Minibinder variants against UDP-3-O-[3-hydroxymyristoyl] glucosamine N-acyltransferase

The target was UDP-3-O-[3-hydroxymyristoyl] glucosamine N-acyltransferase from Enterobacterales.

Target sequence: MPSIRLADLAQQLDAELHGDGDIVITGVASMQSAQTGHITFMVNPKYREHLGLCQASAVVMTQDDLPFAKSAALVVKNPYLTYARMAQILDTTPQPAQNIAPSAVIDATAKLGNNVSIGANAVIESGVELGDNVIIGAGCFVGKNSKSVQVRVSGRT

Starting binder, the first reference: SEKLEELRSYLQRLELGLEMSHTLLEKIREKGGSEKERREARIFLETVAGVFSREFRQIMREWFDDN

Co-folded model of the target and the binder:
Amino acid sequence: MPSIRLADLAQQLDAELHGDGDIVITGVASMQSAQTGHITFMVNPKYREHLGLCQASAVVMTQDDLPFAKSAALVVKNPYLTYARMAQILDTTPQPAQNIAPSAVIDATAKLGNNVSIGANAVIESGVELGDNVIIGAGCFVGKNSKSVQVRVSGRT
Amino acid sequence: SEKLEELRSYLQRLELGLEMSHTLLEKIREKGGSEKERREARIFLETVAGVFSREFRQIMREWFDDN
Repeated sequence: MPSIRLADLAQQLDAELHGDGDIVITGVASMQSAQTGHITFMVNPKYREHLGLCQASAVVMTQDDLPFAKSAALVVKNPYLTYARMAQILDTTPQPAQNIAPSAVIDATAKLGNNVSIGANAVIESGVELGDNVIIGAGCFVGKNSKSVQVRVSGRT
Repeated sequence: SEKLEELRSYLQRLELGLEMSHTLLEKIREKGGSEKERREARIFLETVAGVFSREFRQIMREWFDDN
């Protein structure tokens, strides 16, 4: 993970920053294993009492958790969606550059070949591999654990 | 060594995502979850599984190519 200032990270996550925005974040870890330079997430209220023992430089939490903070905090509405966004920001794997409809739902584990087209409201589930030049029609469903990696799907003309 | 540290960092991030997943699923099981909550949970769970699977494969490919 490249280094990032906490204030800049807060902006990318649309989070409310509480504390020193010049703190440098170099990694992500659990509350139990986090060290200086790490950011962590607290999503279970029973861990509020553990915040005093946490060595993370910053903690992502909700507004209700903020009174228990012992470090810099990023306040968000939904820490789960914030974690997902952070994981996507940190994802350096190649992104597909293709004719993919904005309303298509594509699982993050799916592998897309070159020149793939995916129509509006299509659903591509986890573990799917689409070969090169595959065309997935609008509204089509490509399910988990099917052999869909070998199949050209409806919508062909 | 740099590759081992990259793998350790990945595993630390994955551990956190799995702990958050467990907490989320227990909440939904107990309360059933609204339509909005279930949609947000799907986004989170699919992202955790997808991004970390791709990252793991990339890290392992690089690690073996360098070793």

All structures and outcomes here were predicted by computer, and none was checked by experiment.

With tyrosine in place of Arg13 and histidine in place of Leu14, both in the binder's first helix, recognition of the target was predicted to deteriorate sharply. Tyr13 kept arginine's contacts with target Val28 and Tyr83 and added Ala87, while position 14 stayed peripheral. However, the binder shifted, and its second helix lost packing against target Gln88 and Asp91.

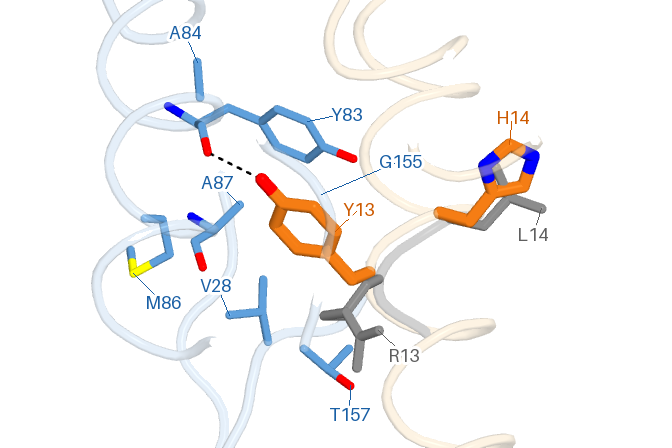
Tyrosine in place of Arg13 and histidine in place of Leu14, with old side chains gray, new ones orange, and target residues including Val28, Tyr83 and Ala87 blue. The close-ups each come from a single predicted structure, whose polar contacts are dashed; the discussion ignores those that don't recur across predictions.

Modeling suggested that, with aspartate in place of Lys27 and alanine in place of Thr47, the binder retained its affinity. Position 27 only grazed the target, and the smaller Ala47 kept target Ala84 while losing Gln88. The reference stayed unchanged.

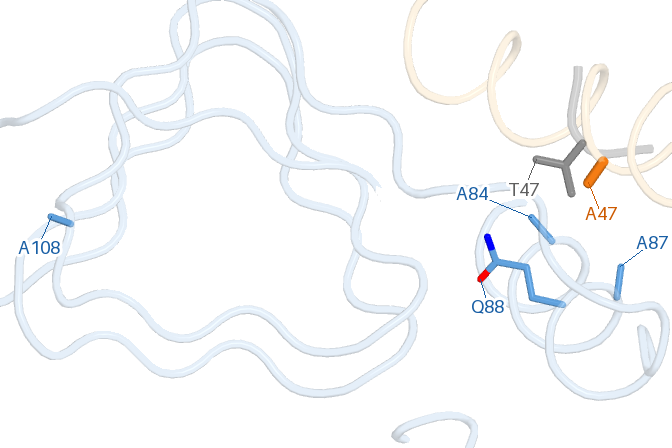
Alanine in place of Thr47, with target Ala84 and Gln88.

Introducing tryptophan in place of Arg42 and tyrosine in place of Arg54, in the second helix, lowered predicted binding. Trp42 found no lasting contact. Tyr54 packed against target Thr93 and Arg156, but its neutral ring could not replace arginine's salt bridge to target Asp91, and the binder moved.

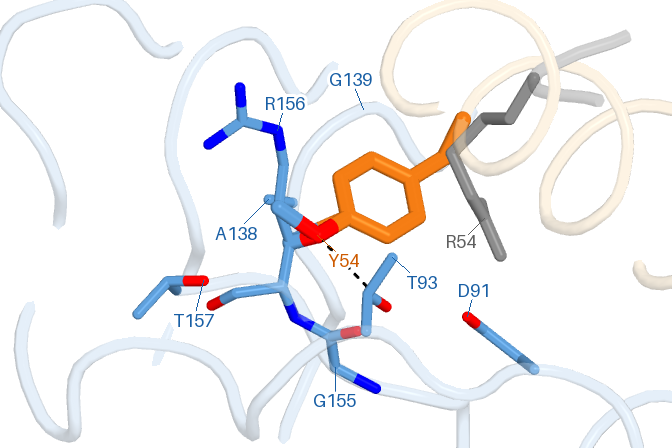
Tyrosine in place of Arg54, with target Asp91, Thr93 and Arg156.

Next to the reference, the candidate with aspartate in place of Val51 and isoleucine in place of Arg54 was expected to bind worse. The binder shifted, and these positions let go of target Ala87, Asp91 and Thr93. Adding an acid while removing a positive charge probably suited that acidic patch poorly.

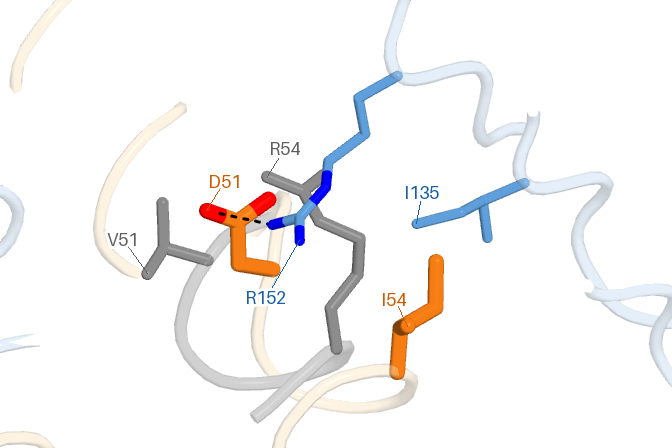
Aspartate in place of Val51 and isoleucine in place of Arg54, with target Ile135 and Arg152.

Valine in place of Leu24 and glutamine in place of Glu26 were evaluated together, and the prediction was favorable. The shorter Val24 still lay against target Tyr80, though without leucine's backbone hydrogen bond, and position 26 remained off the interface. The contacts did not explain the gain. This candidate became the reference.

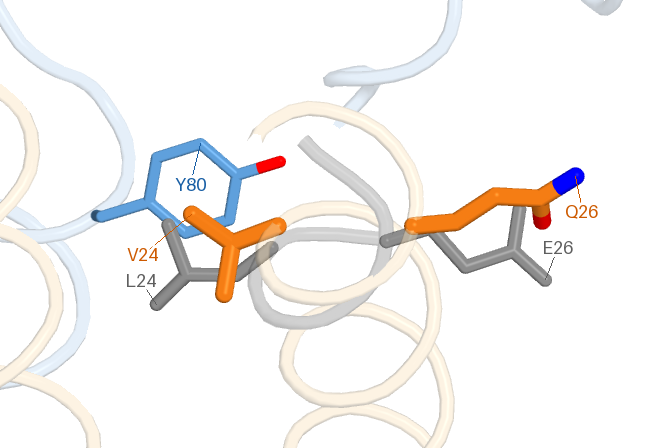
Valine in place of Leu24 and glutamine in place of Glu26, with target Tyr80.

Glycine in place of Arg54 with methionine in place of Glu55 gave a large predicted affinity loss. The repulsion between binder Glu55 and target Asp91 disappeared, but so did the neighboring salt bridge and the packing against target Thr93. The binder shifted, and glycine may also have destabilized its helix.

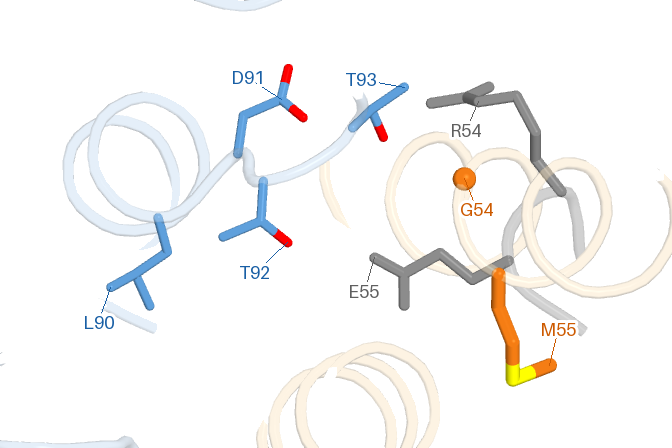
Glycine in place of Arg54 and methionine in place of Glu55, with target Asp91 and Thr93.

With alanine in place of Arg13 and arginine in place of Val51, recognition was expected to deteriorate greatly. Ala13 kept the backbone hydrogen bond to target Tyr83 but no longer reached Val28. Arg51 bonded to the backbone of target Ala87 without pairing with Asp91, and the binder was displaced.

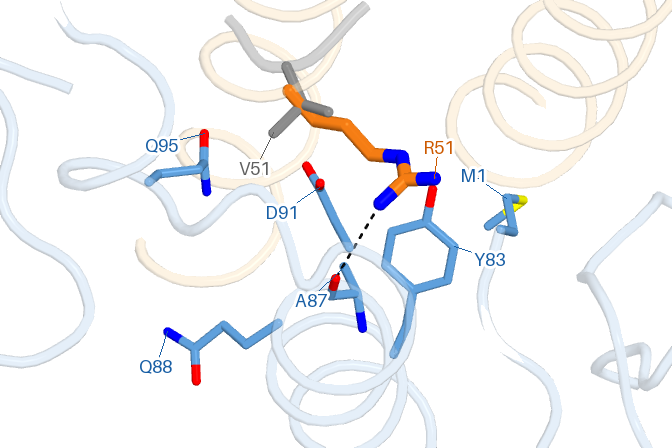
Arginine in place of Val51, with target Ala87 and Asp91.

Modeling suggested that, with tyrosine in place of Arg13, leucine in place of Met20, isoleucine in place of Arg54 and phenylalanine in place of Gln58, the binder lost much of its affinity. It could not be placed reliably on the target, so no contact explanation was available.

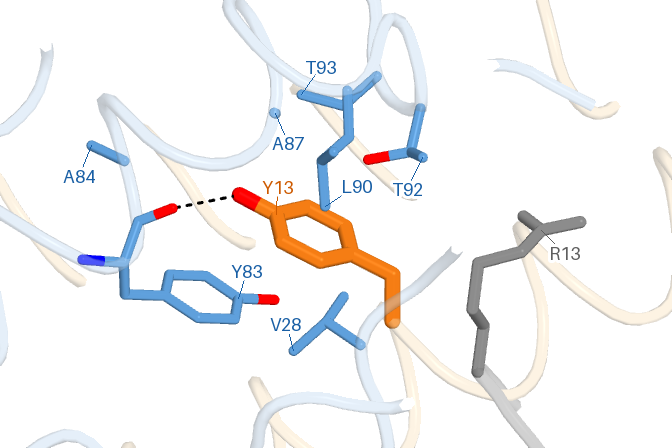
Tyrosine in place of Arg13, with target Val28, Tyr83 and Ala87.

Introducing tryptophan in place of Glu40 and isoleucine in place of Phe52 lowered predicted binding steeply. Trp40 packed against target Asn78, Tyr80 and Leu81 but gave up glutamate's hydrogen bond to Asn78. Ile52 lost the contact that the aromatic ring had made with target Tyr83.

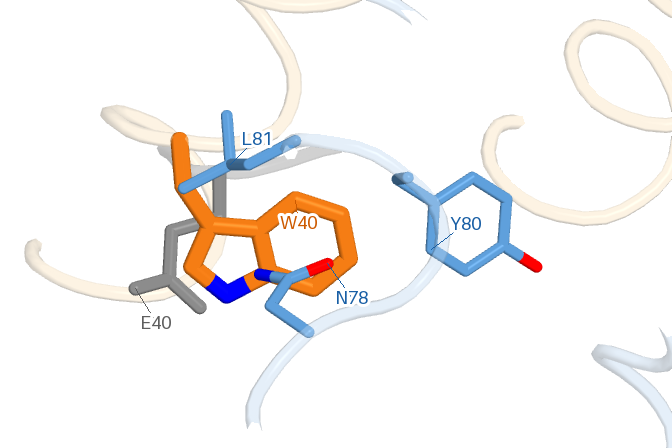
Tryptophan in place of Glu40, with target Asn78, Tyr80 and Leu81.

Next to the reference, the candidate with histidine in place of Glu6 and glutamine in place of Glu55 was predicted to bind better. Position 6 stayed clear of the target. Gln55 only brushed the surface, but it removed a negative charge beside target Asp91, a plausible source of the gain. Both mutations were carried forward.

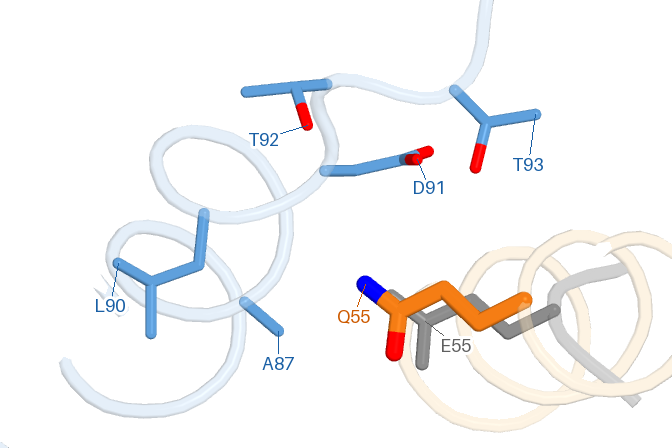
Glutamine in place of Glu55, with target Asp91 and Thr93.

Alanine in place of Glu15, methionine in place of Leu16, aspartate in place of Glu40 and serine in place of Phe44 were evaluated, and the prediction was strongly unfavorable. Met16 touched more of the target, but positions 15 and 40 lost their hydrogen bonds to target Ser33 and Asn78, respectively. Neither Ser44 nor binder Phe52 now packed against target Tyr83.

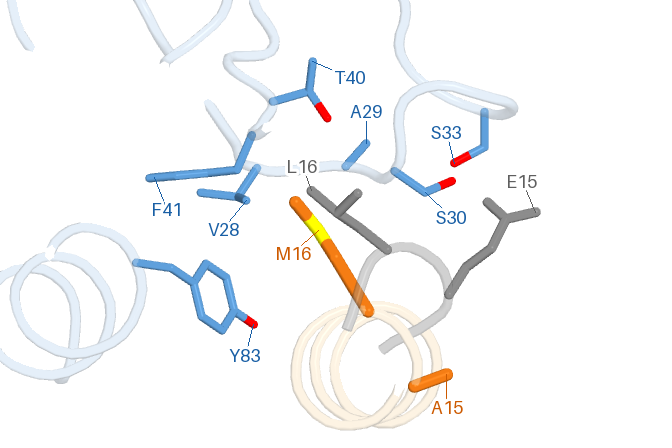
Methionine in place of Leu16 and alanine in place of Glu15, with target Ser30, Ser33 and Phe41.

Tryptophan in place of Thr23, valine in place of Phe52, methionine in place of Gln55 and asparagine in place of Gln58 gave a large computed affinity loss. The bulky Trp23 spread from target Val43 onto Asn44 and Pro45, while the other mutated positions disengaged. The binder shifted, its second helix losing contacts with target Asn78 and Leu81.

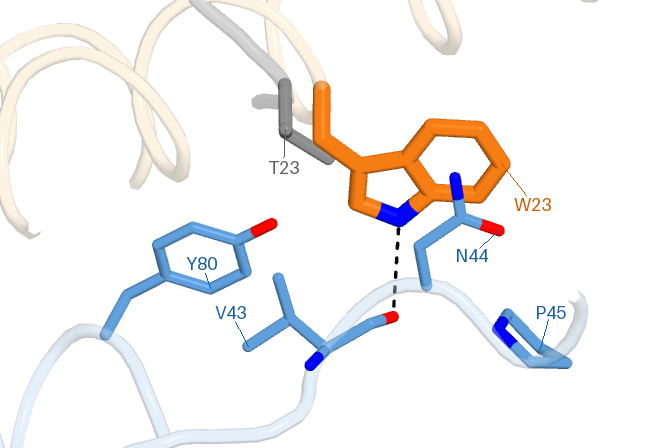
Tryptophan in place of Thr23, with target Val43, Asn44 and Pro45.

With glutamine in place of Glu15, isoleucine in place of Met20, tyrosine in place of Thr23 and isoleucine in place of Gln55, recognition was predicted to deteriorate. Tyr23 added packing against target Asn44, but the branched Ile20 fell short of target Phe41. Gln15 lost the hydrogen bond to target Ser33, and Ile55 made no lasting contact.

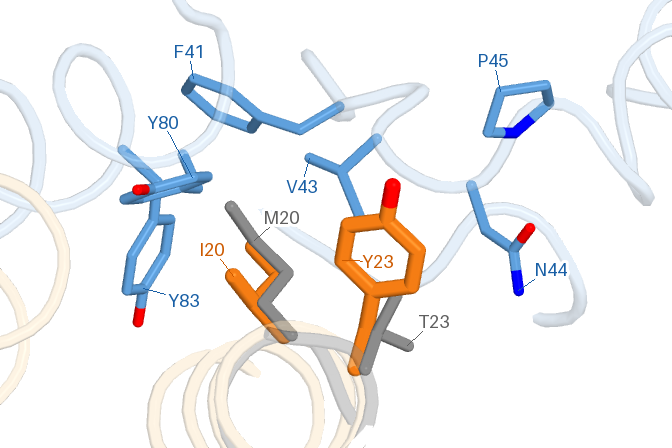
Isoleucine in place of Met20 and tyrosine in place of Thr23, with target Phe41, Val43 and Asn44.

Modeling suggested that, with alanine in place of Gly17, asparagine in place of Thr23, glutamate in place of Lys27 and alanine in place of Gly50, the binder gained affinity. Ala17 settled against target Tyr83, and Asn23 kept target Val43 while adding hydrogen bonds to Asn44 and Tyr80. Glu27 and Ala50 made little or no contact, though replacing glycines may have steadied both helices. No single mutation could be credited, and all four entered the reference.

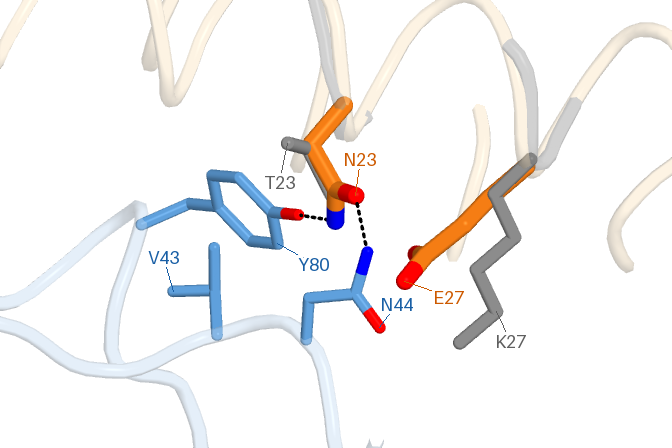
Asparagine in place of Thr23 and glutamate in place of Lys27, with target Val43, Asn44 and Tyr80.

Introducing methionine in place of Arg13, glutamine in place of Glu15, leucine in place of Asn23 and aspartate in place of Phe52 lowered predicted binding. Met13 traded target Val28 for Ala87 and Leu90. Gln15 lost hydrogen bonds to target Ser30 and Ser33, nonpolar Leu23 lost those to target Asn44 and Tyr80, and Asp52 left target Tyr83.

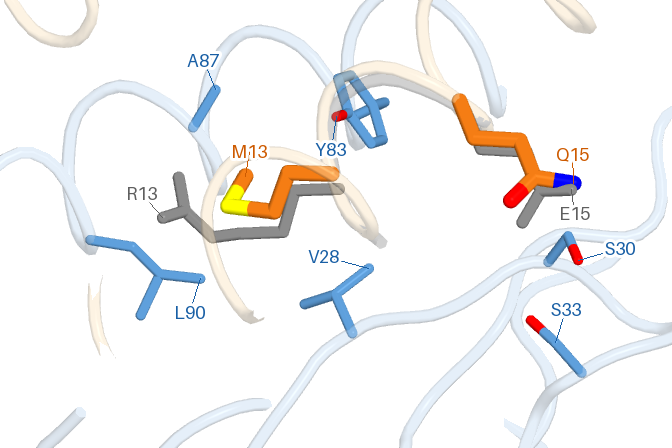
Methionine in place of Arg13 and glutamine in place of Glu15, with target Val28, Ser30 and Leu90.

Next to the reference, the candidate with leucine in place of both Ser9 and Met20 was expected to bind worse. Position 9 still only skimmed target Met1, and Leu20 met target Phe41, Val43, Tyr80 and Tyr83 as before. The contacts left the loss unexplained, although flexible methionine may have fitted these rings better.

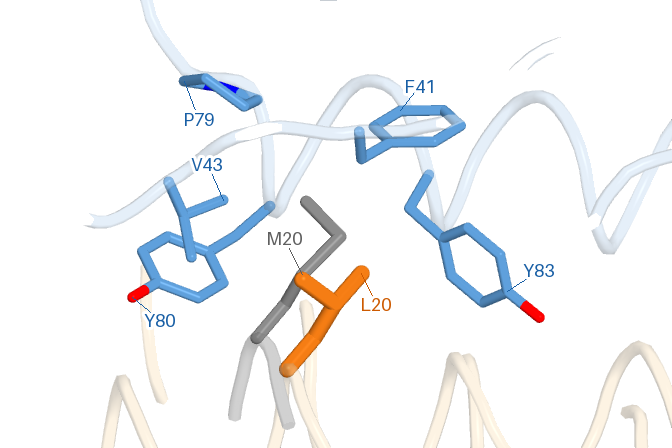
Leucine in place of Met20, with target Phe41, Val43, Tyr80 and Tyr83.

Tryptophan in place of Leu16 and serine in place of Arg54 were evaluated, and the prediction was highly unfavorable. No dependable bound arrangement emerged. Tryptophan may have been too large for leucine's site among target Ala29, Ser30, Phe41 and Tyr83, and serine could not supply a salt bridge.

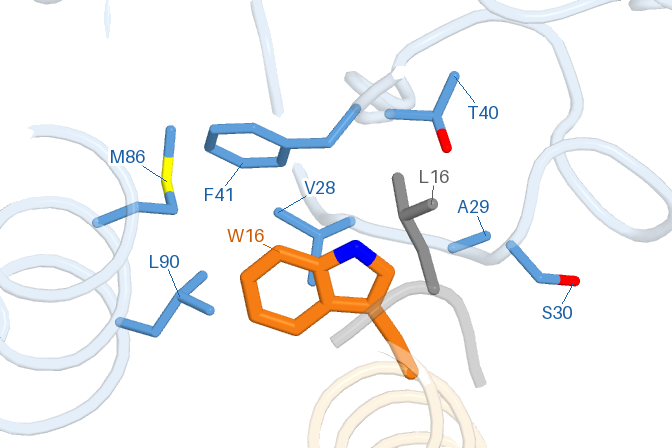
Tryptophan in place of Leu16, with target Ala29, Ser30 and Phe41.

Aspartate in place of Glu40 with glutamine in place of Phe52 gave a predicted affinity loss. Asp40 preserved the contacts with target Asn78 and Leu81, whereas polar Gln52 scarcely reached target Tyr83, making it the likelier cause. Binder Asn23 also lost its bond to target Asn44.

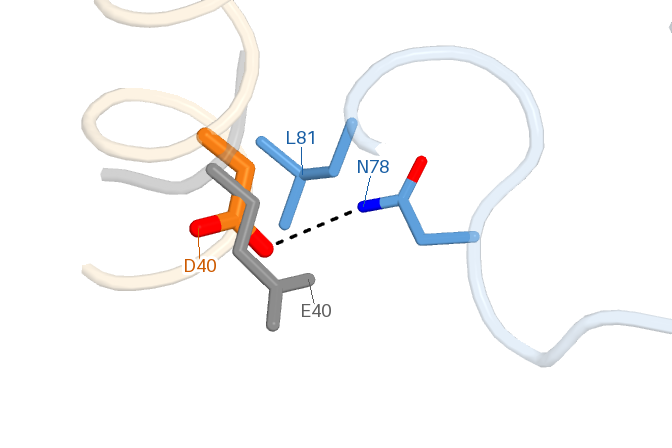
Aspartate in place of Glu40, with target Asn78 and Leu81.

With lysine in place of Glu15 and isoleucine in place of Val24, predicted recognition continued essentially unaltered. Ile24 lay against target Tyr80 as valine had. Lys15 gave up the hydrogen bonds to target Ser30 and Ser33, suggesting that they mattered little. Neither mutation was kept.

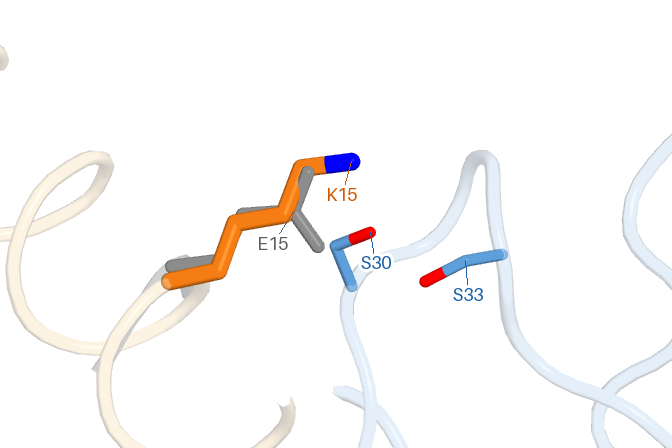
Lysine in place of Glu15, with target Ser30 and Ser33.

The best candidate overall differed from the start by His6, Ala17, Asn23, Val24, Gln26, Glu27, Ala50 and Gln55. It was predicted to bind far better, with a confidently modeled interface.

Final binder: SEKLEHLRSYLQRLELALEMSHNVLQEIREKGGSEKERREARIFLETVAAVFSRQFRQIMREWFDDN

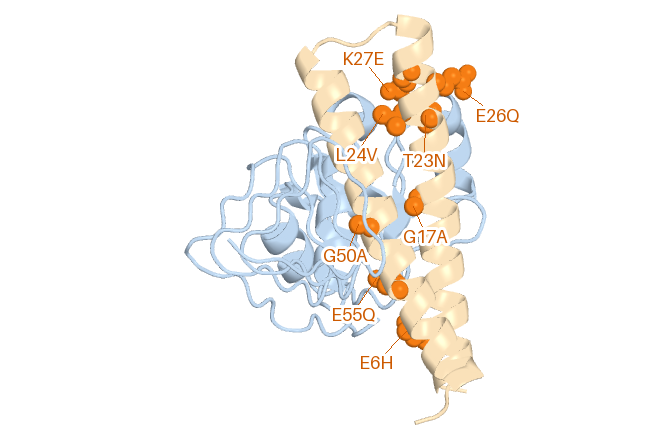
The final complex, with the target pale blue, the binder pale orange and side chains that differ from the start as orange spheres.

The predictions favored a hydrophobic binder face over target Phe41, Tyr80 and Tyr83: aliphatic Leu16, small Ala17, flexible Met20, valine or isoleucine at 24, and aromatic Phe44 and Phe52. Around it they favored binder Arg13 against target Val28, a small amide at 23 for target Asn44 and Tyr80, and an acid at 40 for target Asn78. Beside target Asp91, the preferred binder residues were nonpolar Val51, positively charged Arg54 and neutral, polar Gln55.

The predictions argued against giving up the Arg54 salt bridge or the Phe52 ring, placing acids near target Asp91, and putting bulky rings at binder positions 13, 16 or 23, even where they added contacts. Because mutations always came in groups, these preferences were inferred from patterns across candidates.